# Substitutions in a minibinder against a Bacteroidota glyoxalase

The surface covered by this binder, on a glyoxalase from a Bacteroidota bacterium, was mostly helical. It offered a nonpolar patch of methionine, leucine and isoleucine, set among histidines and acidic residues, together with the end of the target's chain.

The target sequence: MNRTEDLLKLRPKLRRIKNELNSTLVEKFQNSTLRPILKFQHDLLMLVFHTCLIKNKILFENLSESEKESTLTQLFQKELAFRNQSLGIIIGLFTLEEYSHFAQEPGAYTKRITAMLKQRILSTYDLV

The starting minibinder, 64 residues long: PLTEKERDLLIRAGVIQTEDGKFQLIAGSKNSEAKAALRELIEKYEESDPAAAEVFRKALAQIQ

Predicted starting complex, target first:
Amino acid sequence: MNRTEDLLKLRPKLRRIKNELNSTLVEKFQNSTLRPILKFQHDLLMLVFHTCLIKNKILFENLSESEKESTLTQLFQKELAFRNQSLGIIIGLFTLEEYSHFAQEPGAYTKRITAMLKQRILSTYDLV
Amino acid sequence: PLTEKERDLLIRAGVIQTEDGKFQLIAGSKNSEAKAALRELIEKYEESDPAAAEVFRKALAQIQ
Repeated sequence: MNRTEDLLKLRPKLRRIKNELNSTLVEKFQNSTLRPILKFQHDLLMLVFHTCLIKNKILFENLSESEKESTLTQLFQKELAFRNQSLGIIIGLFTLEEYSHFAQEPGAYTKRITAMLKQRILSTYDLV
Repeated sequence: PLTEKERDLLIRAGVIQTEDGKFQLIAGSKNSEAKAALRELIEKYEESDPAAAEVFRKALAQIQ
């Protein structure tokens, strides 16, 4: 078993992602590493979120768009089990090289992963 | 296999599909609330996405 090869093979191809020459290091990491992992883990992440809603007795469907956004921010800040599970689901699929890169700016990358998770969750509520 | 849309909507209703193709309540979900959500999904999609509506009908039948 080769962990790096297996992890990279698991990732979906995202044909609409383009890195530009002037993309920042964070933007390049977002596009090449984070987006594929988030797509791969989508169903698990949605289930983790739904379980968090049940635990907290939140009727998320009934919230306005602004209330949904503020509620997600509070959950990621204050619900440690939810926050740590969600981050761990993403980081756990990093190669060692990707983790080493993440660890150079862990605050910035954690903030970016959180923003991407919030947007991915919110997008499931745009379904008509 | 279910589409991503179908899986998202099922999870929002409190339901998952297991590997054997059956539908189950997510732990902690209330049966009455899941049934109500599935009925709303069926009504919403029966004309615009009949395949999705059929998925939701099968789920509703199995969690009763």

Every structure and outcome here reflected how a prediction model saw the interface, and none came from a laboratory measurement. Each mutant was made from the parent sequence, meaning the best design up to that point, and compared with it.

1. The first substitution was I11->Y, in the binder's first helix. The isoleucine lay against the target's M46 and H50, and its backbone made a hydrogen bond to H50. The predicted effect was strongly negative. The mutant could not be placed on the target with confidence, perhaps because the larger ring did not fit the interface as it was then arranged.

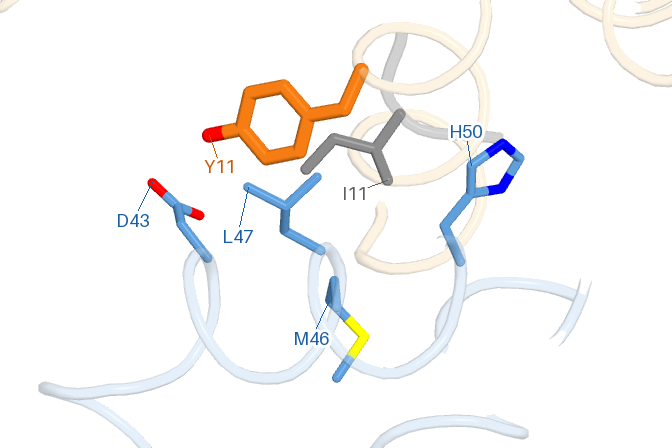
I11->Y laid onto the parent's pose, with the old side chain gray, the new one orange, and target residues D43, M46, L47 and H50 blue. These views use one predicted model apiece and draw its polar contacts as dashes; the text counts only contacts that most of the models share.

2. S29->A removed the hydroxyl from a binder loop residue that only grazed the target's H50 and I54. This mutant was expected to be a much weaker binder. No reliable binding arrangement emerged, and the serine's faint contacts did not explain so large a change.

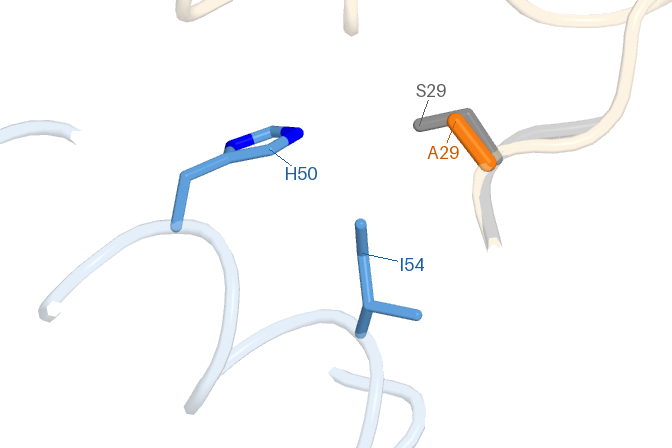
S29->A beside target residues H50 and I54.

3. I11->V shortened the binder side chain resting on the target's M46 and H50 by one carbon. The predicted effect was neutral, and the parent sequence stayed. Valine kept both contacts and the backbone hydrogen bond, suggesting that the extra carbon had contributed little.

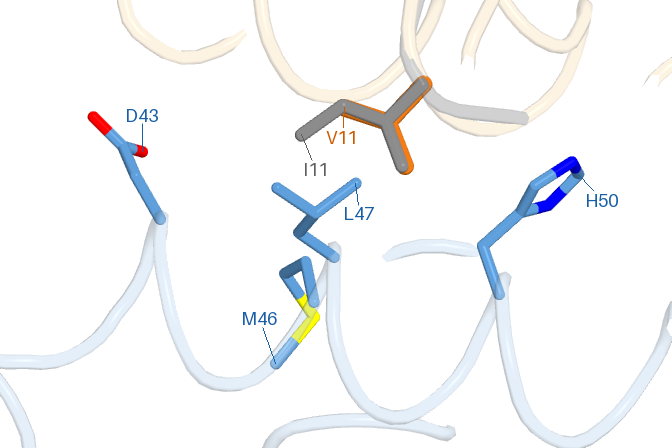
I11->V with target residues D43, M46, L47 and H50.

4. R12->W replaced a first-helix arginine that formed a salt bridge with the target's E61, hydrogen-bonded to the backbone of T124 and leaned on Y125. A far weaker binder was predicted, with no dependable placement on the target. Tryptophan's rigid, uncharged ring probably could not stand in for a flexible chain with a positive tip.

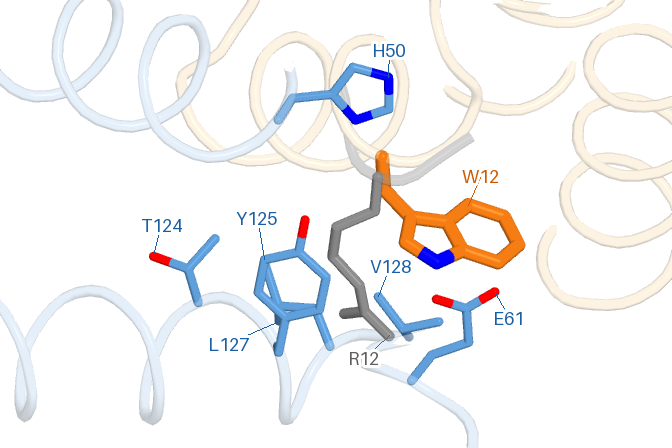
R12->W among target residues H50, E61, T124, Y125, L127 and V128.

5. E4->F put an aromatic ring early in the binder's first helix, where glutamate had rested against the target's H42. The predicted effect was large and negative. Phenylalanine found no lasting contact, so this spot may have suited a flexible, polar side chain better.

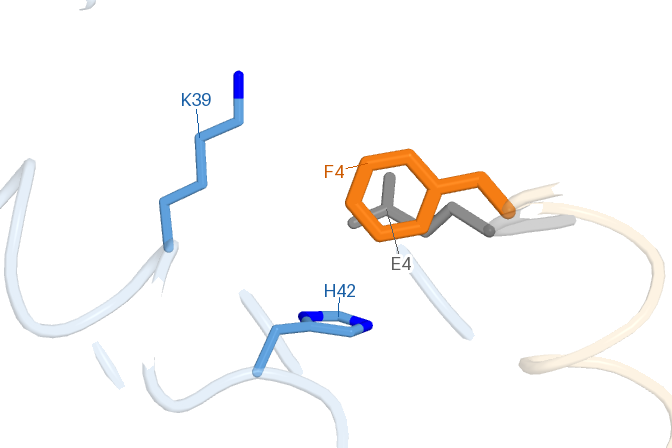
E4->F near target residues K39 and H42.

6. This mutant combined S29->A in the loop with A37->R and E40->R in the binder's second helix. The serine had brushed the target's H50 and I54, while the other two had no consistent contact. The predicted effect was positive, and the mutant became the parent sequence. A29 lightly touched the target's I54, R37 just reached L59, and R40 had no regular partner. Elsewhere, binder R12 gained packing against H50 and binder I26 shifted from H50 to I54, while binder I11 lost its backbone hydrogen bond and K44 lost the target's V128. Since S29->A alone had been unfavorable, the gain probably depended on the arginines or on the combination, but no single substitution could be credited.

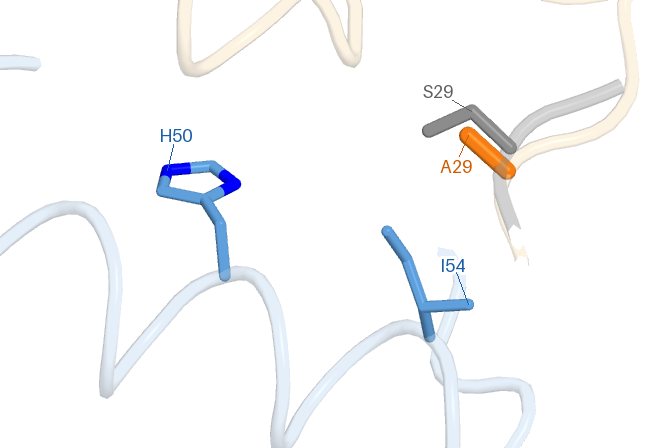
S29->A in the triple mutant, with target residues H50 and I54.

7. E4->D kept the negative charge but shortened the binder side chain that met the target's H42. The mutant was expected to be a weaker binder. Aspartate held no stable contact with the target, which suggested that charge without sufficient reach was not enough.

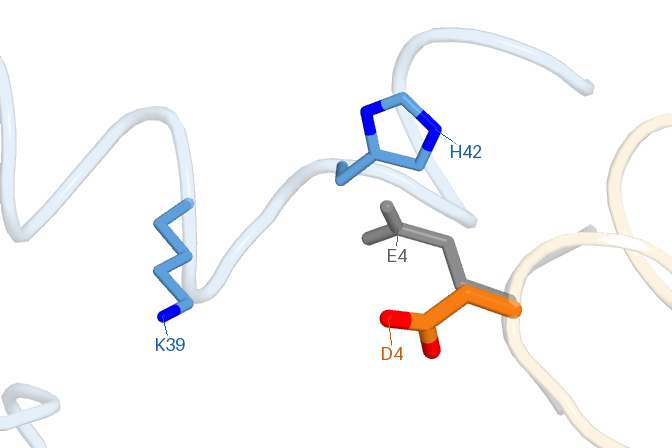
E4->D near target residues K39 and H42.

8. R12->L exchanged the binder's arginine, then packed against the target's H50 and Y125 and bonded to E61 and the T124 backbone, for a nonpolar residue. The predicted effect was negative. Leucine settled against T124, Y125 and V128, and neighboring contacts shifted, with binder I11 leaving H50 for D43 and L47. The new packing apparently did not repay the lost salt bridge and hydrogen bond.

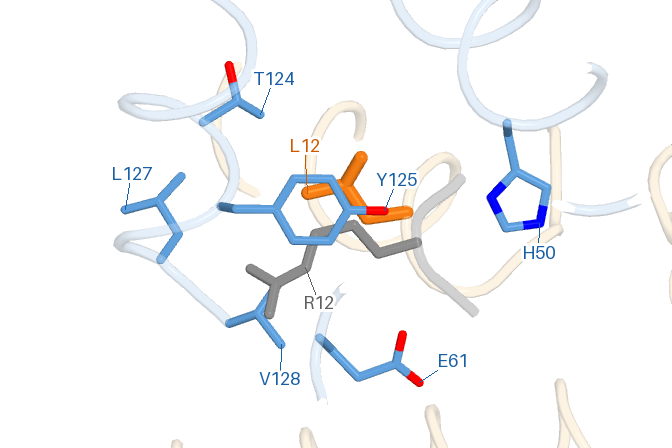
R12->L among target residues H50, E61, T124, Y125, L127 and V128.

9. Y45->V altered the binder's second helix, where tyrosine lay against the target's V128 and hydrogen-bonded to its backbone. Predicted binding was essentially unchanged, and the tyrosine was retained. Valine only skimmed V128, but binder D8 and L9 picked up contacts with the target's L127 and V128, respectively, which may have compensated.

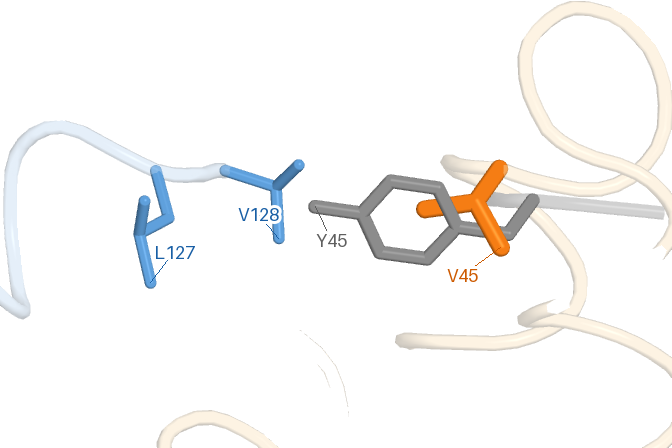
Y45->V beside target residues L127 and V128.

10. E4->L placed an uncharged, branched side chain where the binder's glutamate touched the target's H42. This was expected to give a weaker binder. Leucine still reached H42, but the target's E61 traded its salt bridge with binder R12 for one with R37. Taken with phenylalanine and aspartate, this implied that both the length and the charge of glutamate mattered.

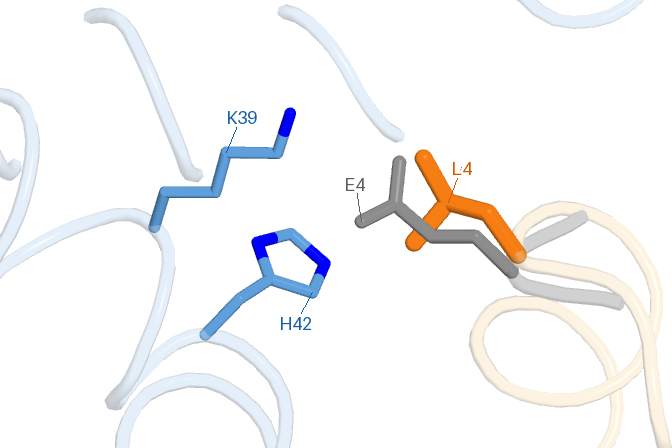
E4->L near target residues K39 and H42.

11. I26->P changed a binder loop residue that sat against the target's L47 and I54. The predicted effect was negative. Proline kept only L47, binder I11 and R12 both lost their packing against H50, and binder E4 left H42. A shorter side chain and a constrained backbone probably covered the nonpolar patch less well and shifted the first helix.

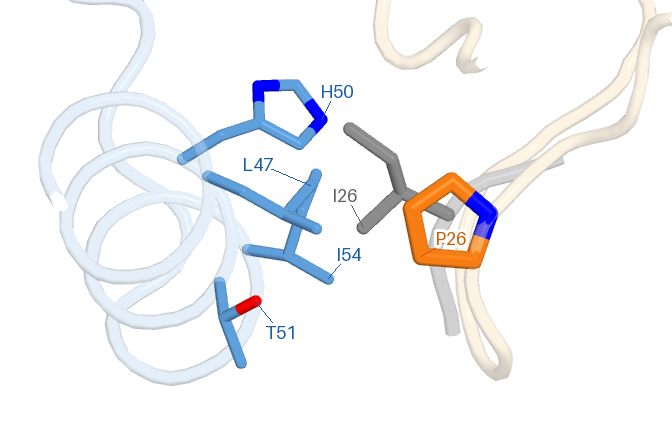
I26->P with target residues L47, H50, T51 and I54.

12. L9->V trimmed a first-helix leucine that touched the target's L127. The mutant was expected to be a much weaker binder. Valine made no persistent contact, binder R12 lost its salt bridge to E61, and binder Y45 let go of V128. A new salt bridge from binder E4 to the target's K39 did not make up for this. Leucine's reach may have helped hold the end of the target's chain against the binder.

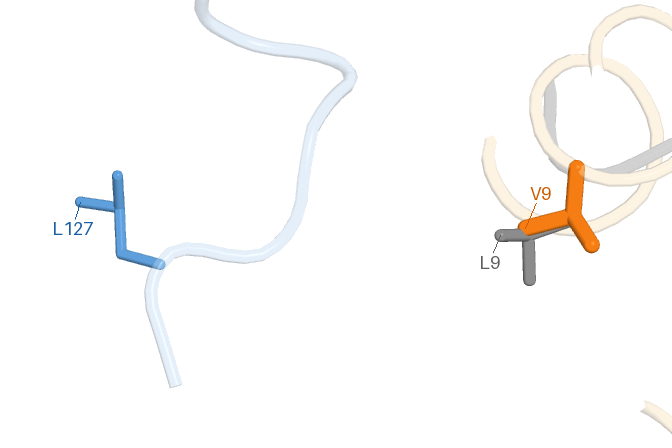
L9->V beside target residue L127.

13. I11->Y was now made in the parent sequence carrying A29, R37 and R40, where the isoleucine still rested on the target's M46 and H50. The mutant was expected to be a stronger binder and became the new parent. Tyrosine kept both contacts, and it also packed against the target's D43 and hydrogen-bonded to it. Binder R12 gained packing against E61, and binder I26 against T51. The same substitution had been strongly unfavorable in the starting design, so the three intervening changes had perhaps seated the binder in a way that left room for the ring.

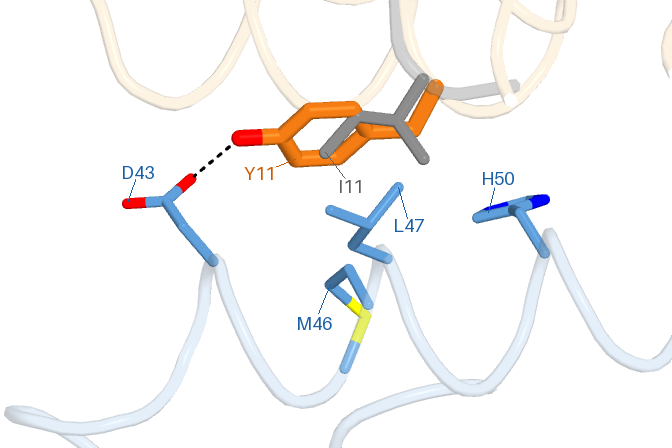
I11->Y with target residues D43, M46, L47 and H50.

14. E4->D was repeated with Y11 in place, again shortening the binder glutamate that lay against the target's H42. The predicted effect was strongly negative. Aspartate once more lacked a steady partner, consistent with a need for length that the new tyrosine had not relieved.

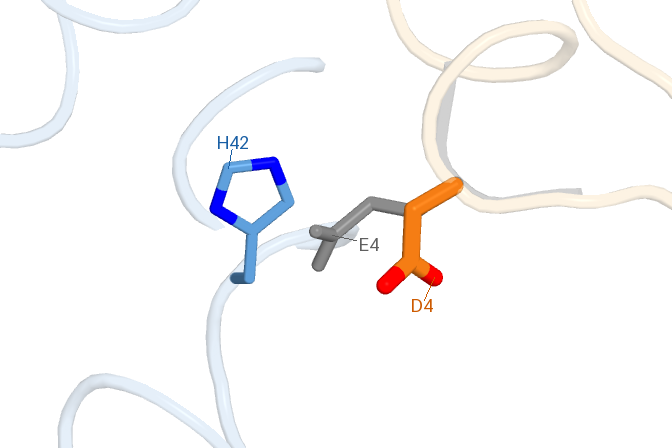
E4->D beside target residue H42.

15. A29->S restored the binder's original serine where alanine made only glancing contact with the target's I54. The prediction was for a far weaker binder. Serine formed a hydrogen bond to the target's H50, and binder I26 also met that histidine, but binder Y11 and R12 lost their packing against it, and E4 left H42. In this parent the hydroxyl may have competed with the first helix for H50. The starting design had favored serine, so the preference depended on the rest of the sequence.

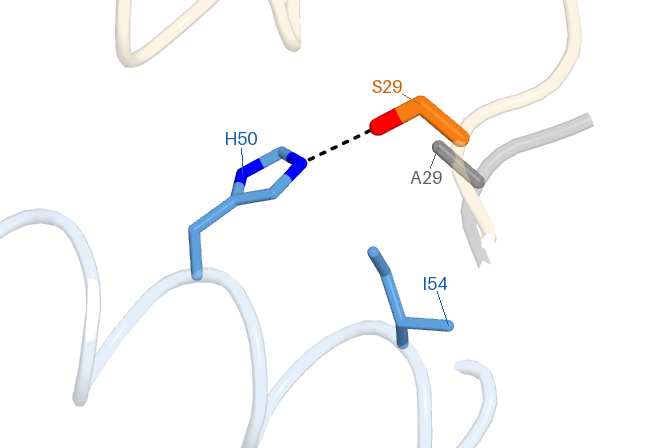
A29->S beside target residues H50 and I54.

16. Q17->P introduced proline into the binder's first strand, at a position with no sustained target contact. The predicted effect was positive, and the substitution was kept. Proline did not engage the target either, so contacts offered no explanation. It may have stiffened the local backbone in a useful shape.

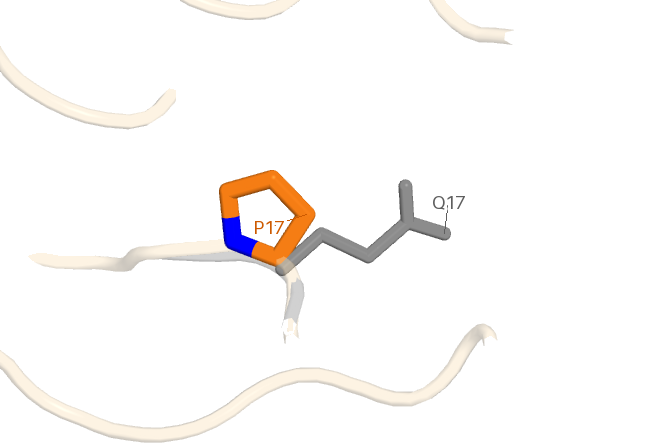
Q17->P, with no target residue close enough to be drawn.

The best design overall carried I11->Y, Q17->P, S29->A, A37->R and E40->R. It was expected to be a much stronger binder than the starting design, and its interface was modelled with confidence.

Its sequence: PLTEKERDLLYRAGVIPTEDGKFQLIAGAKNSEAKARLRRLIEKYEESDPAAAEVFRKALAQIQ

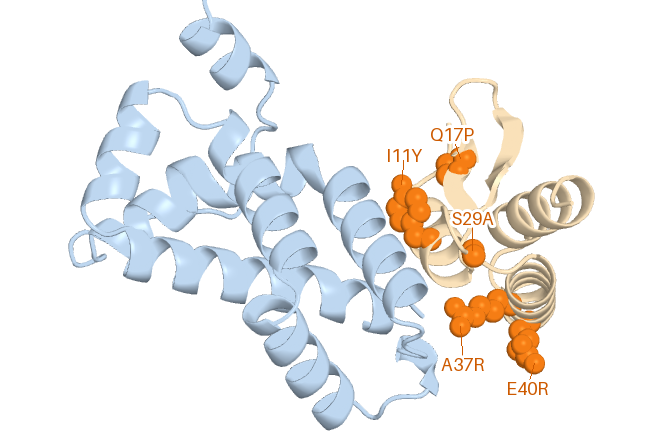
The final complex, with the target pale blue, the binder pale orange, and side chains that differ from the start as orange spheres.

So what did this target want from a binder? The predictions favored an interface carried by the first helix. Binder position 4 did best with glutamate against the target's H42, position 9 with leucine reaching L127, and position 12 with arginine linking E61 to the T124 backbone. Binder R7 formed a salt bridge with the target's D43, and binder D8 a hydrogen bond with H42, although neither was varied. Position 11 suited a side chain covering M46 and H50, with tyrosine adding a bond to D43, but tyrosine was favored only once A29, R37 and R40 were present.

Beyond that helix, the predictions favored isoleucine at binder position 26, over the target's L47, T51 and I54, and proline at position 17, while position 45 tolerated valine. They argued against shortening E4 or L9, putting nonpolar residues in place of E4 or R12, introducing proline at position 26, and restoring serine at position 29 alongside Y11.